Designing a minibinder against a Peribacillus YppE family protein

The binder covers a mostly helical surface of a YppE family protein from Peribacillus, where aromatic and aliphatic side chains lie among charged and polar ones. All structures and outcomes here come from computation, so better and worse refer to predictions and never to measured affinity.

Target sequence: MTYKSLHETTIELLQYANECMNRYESVRNNLELKFDFYSDIKPFCDKVYHLAKEWEELSQNWIKKEQPRYTNMSGIIQTIDNLNNVAVSSFDRKTSYKRFIDHYQSVTFHLNKVANSTRV

Starting binder sequence: SAERRRRRLRRRIELRLLRMGLRQARAEGPGGSLEELQAAMEEFRERFQAPVESLASFERLVESEDEDEDEDE

The predicted pose of the binder on its target:
Amino acid sequence: MTYKSLHETTIELLQYANECMNRYESVRNNLELKFDFYSDIKPFCDKVYHLAKEWEELSQNWIKKEQPRYTNMSGIIQTIDNLNNVAVSSFDRKTSYKRFIDHYQSVTFHLNKVANSTRV
Amino acid sequence: SAERRRRRLRRRIELRLLRMGLRQARAEGPGGSLEELQAAMEEFRERFQAPVESLASFERLVESEDEDEDEDE
């Protein structure tokens, strides 16, 4: 059984997580940086939300069939919640640096674990 | 209780997002992006089955949720 769609979706979420990290660094360092809610913020956050929902379904099927040793649905759900949080927070300079980094690191750790486990 | 905590987190994240839209609509004034904000509010109502029936109720919810954050985590 191949899980190419789960792997590709995981890589895409990793790319979004890294985009959030880059944006957050820029927002912290540049007070003139502004985003439009309707063309920048909401479209990005909605895109992450919908892809994460797809990732959840693909992950559930994978876990049910393969029972991977160190991955369960509780970790998947937590990763999704942290990713949606990171996406919104990346636009807000008032977000705590430590909290943002902790969530980002948790998200990328779990996404990498799934990506490595589903590599063809 | 873990499920209730996760649902509260998801709601808070969405309200934080919608607050950004509210701020922008206020800054633009009459004739701005109010219709797009109202569409986003309707999505929120459906997603969370929230009893938000007016812009004023929505504004109170967004402001109240921010104060209830309590800087946890």

The binder has 73 residues. Its first helix runs from target Ile77 and Asp81 to Phe37 and Phe91, and its second meets target Tyr38, Lys42 and Tyr49. All substitutions are in the binder. Each variant is made from and compared with the baseline, the best design so far.

1. What do Met20Phe and Val62Ile do together? Predicted affinity rises, and both enter the baseline. Phe20, in the first helix, keeps methionine's contacts with target Phe37, Ile41, Phe91 and Asp92 but leaves Val88 as the pose shifts. A ring plausibly suits this largely hydrophobic patch. Position 62, in the third helix, has no steady target contact either way, so Phe20 is the likelier contributor, though it is not tested alone.

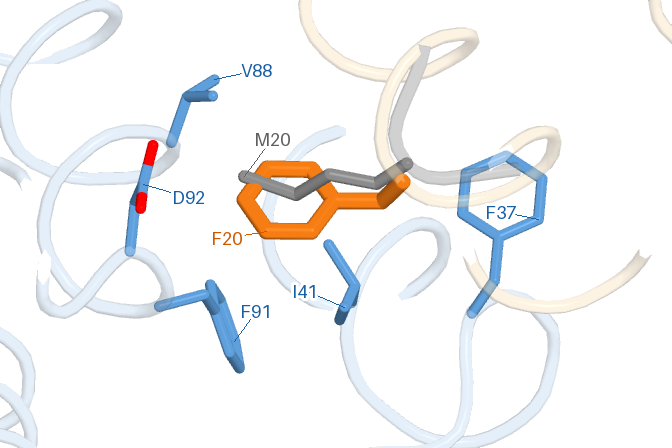
Met20Phe beside target Phe37, Ile41, Val88, Phe91 and Asp92, with the old side chain gray, the new one orange and target residues blue. Only one of the repeated predictions is pictured each time, with dashes for its possible hydrogen bonds; some don't hold up in repeat predictions, and the text doesn't count them.

2. How does the binder respond to Arg12Gln with Phe20Tyr? The predicted effect is strongly negative, and the baseline stays. No reliable pose emerges. Arg12 only grazes target Asp81 and Asn85 beforehand, whereas Phe20 sits in the hydrophobic patch. Burying tyrosine's hydroxyl there may be costly, but the two substitutions cannot be separated.

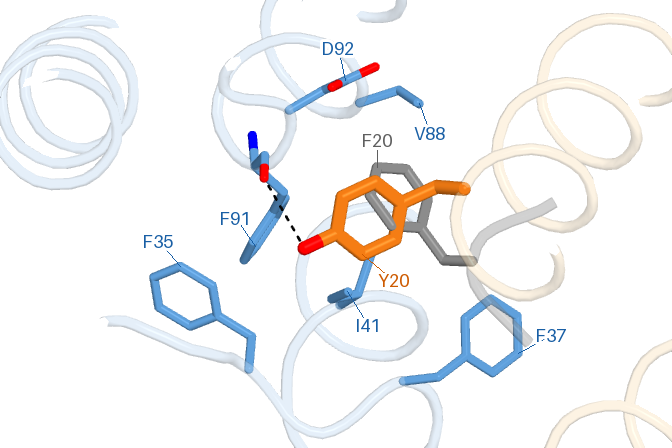
Phe20Tyr with target Phe35, Phe37, Ile41, Val88, Phe91 and Asp92.

3. What happens with Ala40Met in the second helix? The variant is inferior by the score and is dropped. Alanine just brushes target Tyr38, while methionine reaches Phe37. The pose shifts, and binder Arg5 and Arg6 lose contacts with target Glu56, Ile77 and Lys53. These losses may outweigh the new packing.

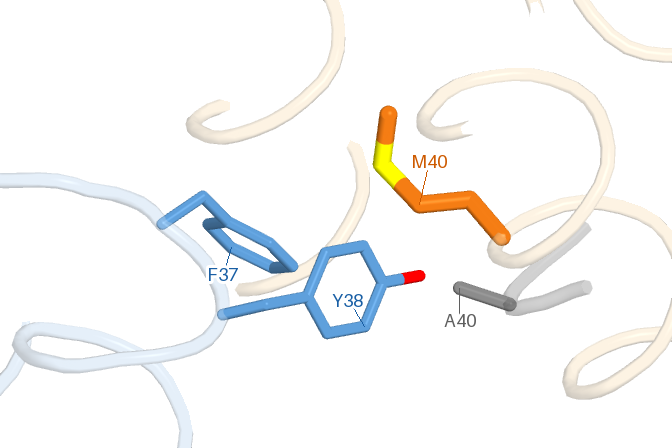
Ala40Met with target Phe37 and Tyr38.

4. What comes of pairing Leu9Arg with Gln24Glu? They are predicted to impair binding severely, and neither is kept. The binder cannot be placed with confidence. In the baseline, Leu9 rests against target Asp81 and Asn84, and Gln24 hydrogen-bonds to Asp36 and the Phe37 backbone. Glutamate could repel Asp36, and arginine might fit poorly in leucine's place.

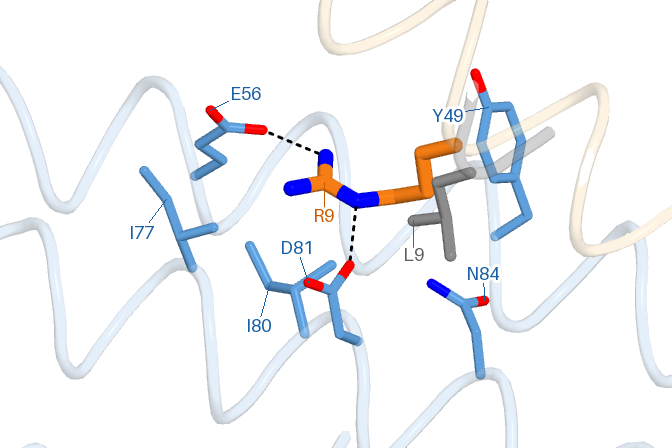
Leu9Arg with target Tyr49, Glu56, Ile77, Ile80, Asp81 and Asn84.

5. How do Phe20Arg and Glu36Val fare? Predicted affinity falls sharply, so the baseline is unchanged. Again there is no dependable pose. Arginine brings a charge to the patch around target Phe37, Ile41 and Phe91, while valine, a poor helix former, replaces a residue lying against target Tyr38. Either could be responsible.

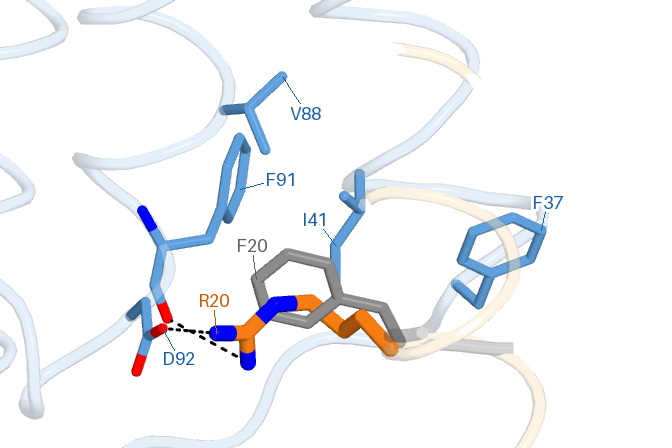
Phe20Arg with target Phe37, Ile41, Val88, Phe91 and Asp92.

6. What is the effect of Arg16Gln plus Leu17Phe? The predicted effect is negative, and both are set aside. Gln16 gives up arginine's hydrogen bond to target Asn85, keeps one to Ser89 and adds bonds to Asp92 and Thr95. Phe17 retains target Phe37 and Val88 but trades Cys45 for Lys42. The pose moves and binder Arg5 and Arg6 lose contacts, so local hydrogen bonds may come at a cost farther along the helix.

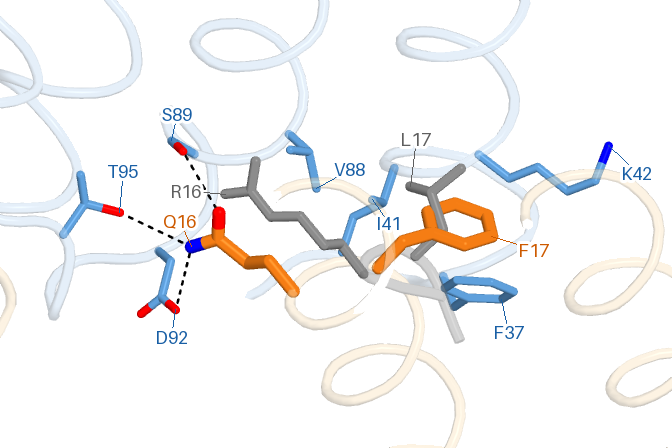
Arg16Gln and Leu17Phe with target Phe37, Ile41, Lys42, Val88, Ser89, Asp92 and Thr95.

7. What does Glu36Phe do alone? It is predicted to improve binding and joins the baseline. Glu36, in the second helix, lies against target Tyr38 and hydrogen-bonds to it through the backbone. Phenylalanine loses that bond but packs against both Phe37 and Tyr38, and binder Leu18 also reaches Phe37. Covering these target rings with nonpolar surface probably explains the gain.

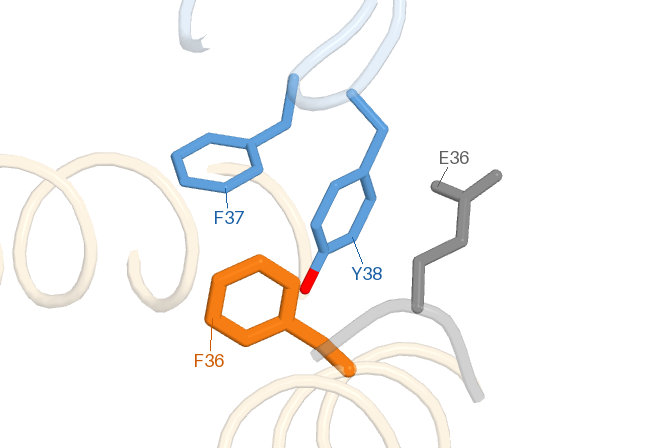
Glu36Phe with target Phe37 and Tyr38, the old binder laid onto the new pose.

8. Where do Arg12Pro and Glu43Gln lead? The variant is far inferior by the score and is discarded. By now binder Arg12 forms a salt bridge with target Asp81, and binder Glu43 forms one with target Lys42. Both bridges disappear as the pose shifts. Proline, lacking a backbone amide hydrogen, may also distort the first helix.

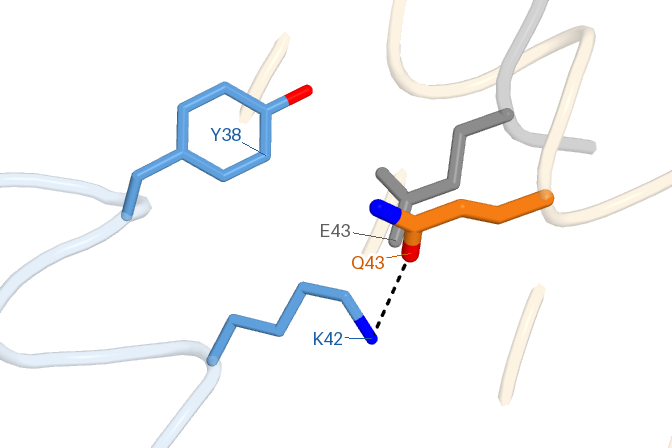
Glu43Gln with target Tyr38 and Lys42.

9. What follows from reversing a charge with Arg10Asp? Predicted affinity rises, and Asp10 is carried forward. Arginine pairs with target Asp46 and leans on Tyr49. In a shifted pose, aspartate keeps the Tyr49 packing, adds a hydrogen bond to it and pairs with Lys53 instead. Binder Ile13 also reaches Tyr49, and Phe20 regains Val88. The short acid appears to seat the first helix better.

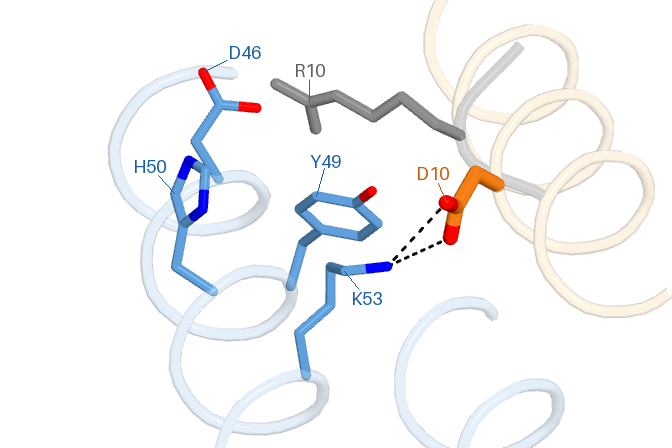
Arg10Asp with target Asp46, Tyr49, His50 and Lys53.

10. How do Ile13Met and Leu17Gln compare with the baseline? Their predicted effect is heavily negative, and they are not retained. Met13 keeps target Tyr49 and Asn84, while Gln17 keeps Phe37 and Cys45 and adds a hydrogen bond to Asp46. However, binder Asp10 loses its bridge to Lys53. A polar amide may be unwelcome in leucine's nonpolar setting, although methionine could share the blame.

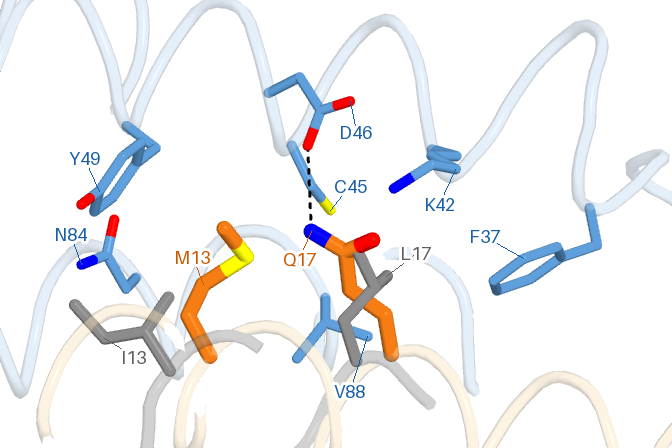
Leu17Gln and Ile13Met with target Phe37, Lys42, Cys45, Asp46, Tyr49, Asn84 and Val88.

11. What does Gly21Leu change? Predicted affinity falls steeply, and glycine stays. Gly21 hardly meets target Phe37, whereas leucine packs against it. Yet the pose shifts, binder Arg6 leaves target Glu56, and Asp10 no longer packs on Tyr49. The added bulk probably pushes the first helix out of position.

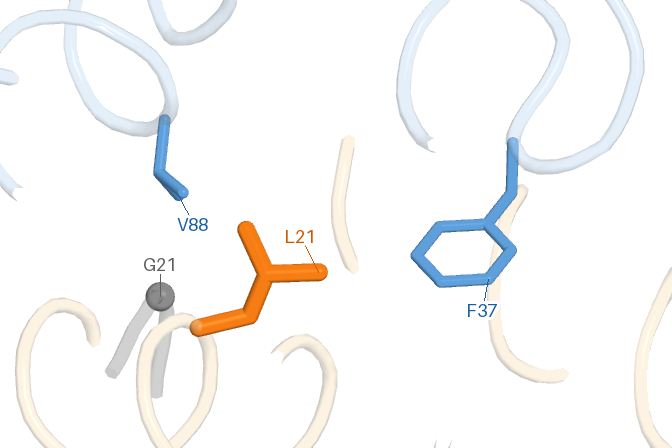
Gly21Leu with target Phe37 and Val88, the old binder laid onto the new pose.

12. What happens when Gln24Leu accompanies Ala40Met? The variant is superior by the score and becomes the baseline. Position 24 exchanges a hydrogen bond to the target Phe35 backbone for a faint contact with Ile41. Met40 now lies against target Lys42, rather than Phe37 as in variant 3, and binder Leu17 regains Val88. Since Ala40Met scores lower alone on that earlier baseline, either Leu24 supplies the gain or methionine's value depends on its surroundings.

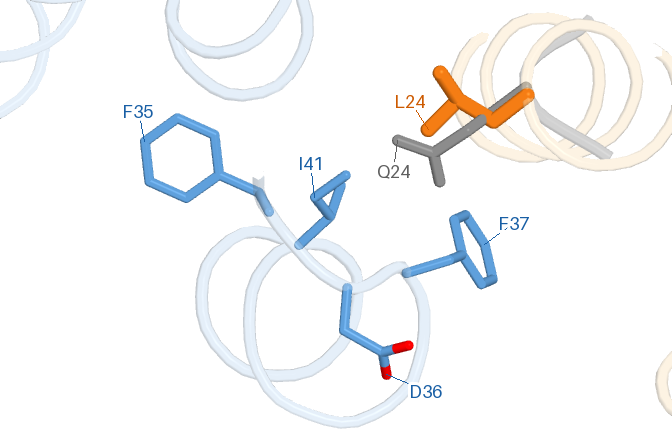
Gln24Leu with target Phe35, Asp36, Phe37 and Ile41.

13. What results from Arg12Asn with Phe36Met? The pair is predicted to impair binding and is left behind. Asn12 makes no lasting contact where arginine bridges to target Asp81. Met36 keeps target Phe37 and adds Tyr38, but binder Met40 leaves Lys42. Losing the salt bridge is a plausible cause, as is losing the aromatic ring.

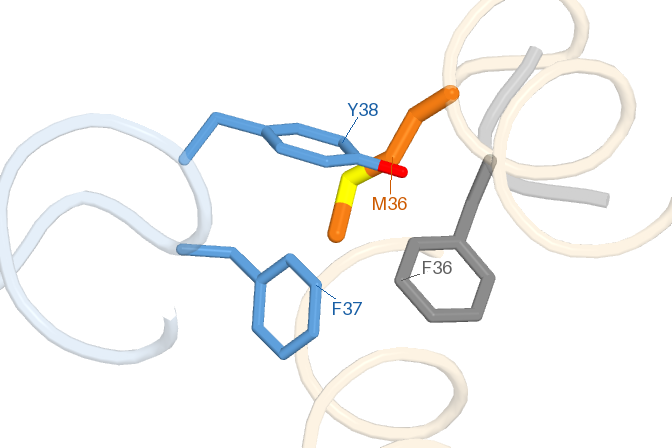
Phe36Met with target Phe37 and Tyr38.

14. How does the design respond to Asp10Arg and Glu67Asp? The predicted effect is markedly negative, and the baseline holds. Arg10 still touches target Tyr49 but lacks aspartate's hydrogen bond and its bridge to Lys53. Binder Arg47 also loses Tyr49. Position 67, in the third helix, has no steady contact in either form. Together with variant 9, this points to position 10.

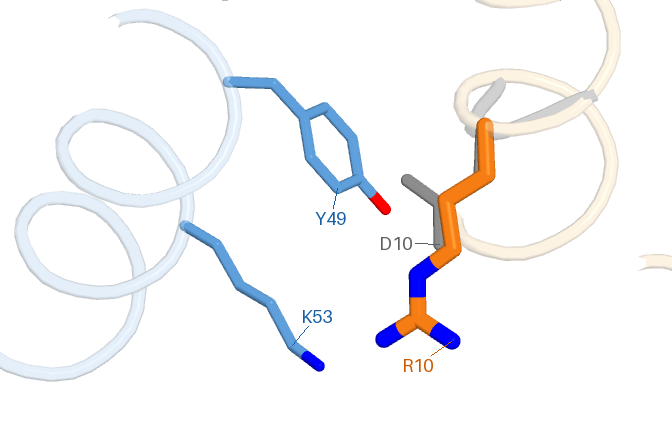
Asp10Arg with target Tyr49 and Lys53.

15. What do Arg23Glu and Leu24Gln bring? Predicted affinity falls, and neither is adopted. Arg23, in the first helix, bridges to target Asp92 and lies against Lys94 despite their like charges, while glutamate holds neither. Gln24 hydrogen-bonds to target Asp36 and the Phe37 backbone, but the pose shifts and binder Leu9 and Arg12 leave Asp81. The new bonds seem not to repay these losses.

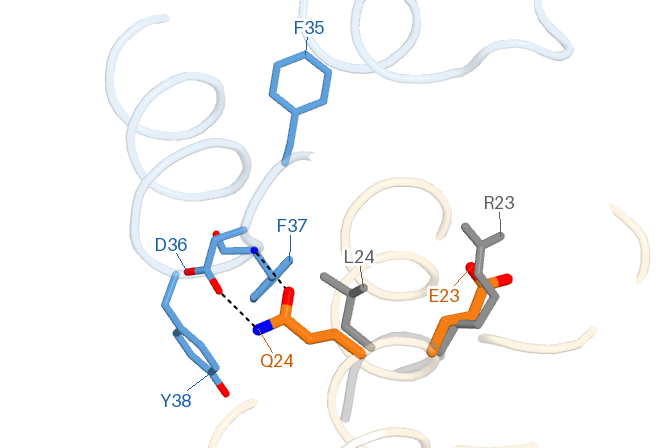
Leu24Gln and Arg23Glu with target Phe35, Asp36, Phe37 and Tyr38, the old binder laid onto the new pose.

16. What does Glu69Asp do? The predicted effect is essentially neutral, and Glu69 remains. Neither acid at this third-helix position makes steady contact with the target, so shortening the side chain probably leaves the interface much as it is.

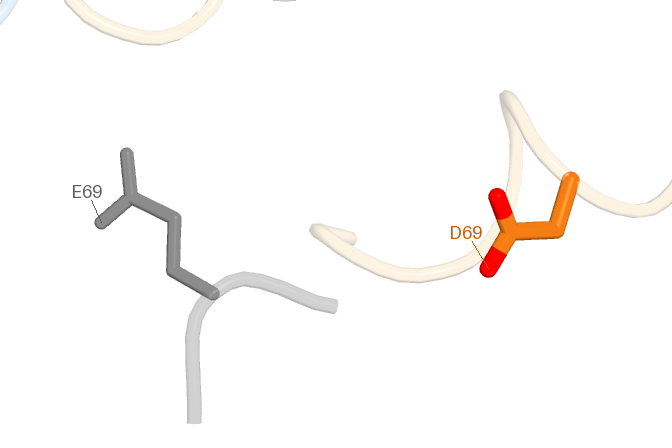
Glu69Asp, with the old binder laid onto the new pose and no target residue close enough to draw.

17. How do Arg23Thr and Phe36Ser perform? They are predicted to impair binding greatly and are not kept. Thr23 loses arginine's contacts with target Asp92 and Lys94. Ser36 exchanges packing on Phe37 for contact with Tyr38, including a backbone hydrogen bond, and binder Glu43 loses its bridge to Lys42. Removing the charge, the ring or both may account for the drop.

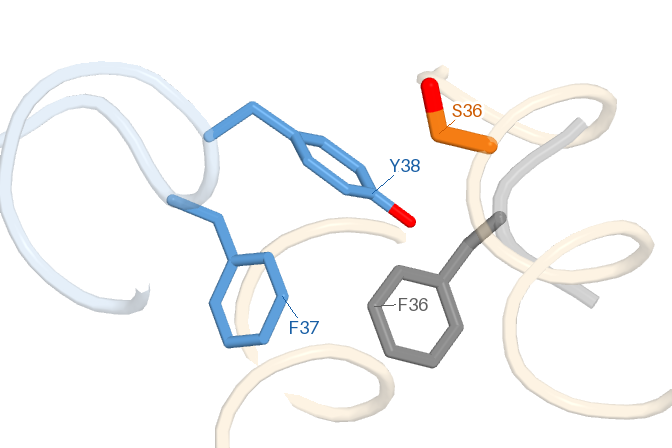
Phe36Ser with target Phe37 and Tyr38.

The best design is variant 12, which carries Arg10Asp, Met20Phe, Gln24Leu, Glu36Phe, Ala40Met and Val62Ile. It is far superior to the start by the score, and its interface is predicted with confidence.

Final binder sequence: SAERRRRRLDRRIELRLLRFGLRLARAEGPGGSLEFLQAMMEEFRERFQAPVESLASFERLIESEDEDEDEDE

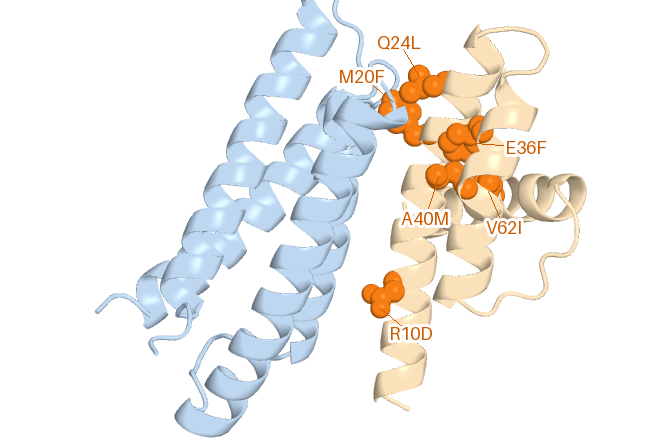
The final complex, with the target pale blue, the binder pale orange and side chains that differ from the start as orange spheres.

The predictions favor a binder with a nonpolar center: Leu17 against target Phe37, Cys45 and Val88, Phe20 against Ile41, Val88 and Phe91, and Phe36 against Phe37. Binder Leu24 and Met40 are favored as a pair. Around this center, the predictions favor complementary charges. The clearest case is binder Asp10, which engages target Tyr49 and Lys53. Binder Arg12 and Arg16 pair with target Asp81, Arg23 with Asp92, and Glu43 with Lys42, although none of these is tested alone.

The predictions argue against bulk at binder position 21 and a return to arginine at 10. Less certainly, because the substitutions come in pairs, they disfavor polar side chains at 17 and 20, serine at 36, proline in the first helix and removal of the salt bridges. An added contact appears to help only when the rest of the binder stays well seated.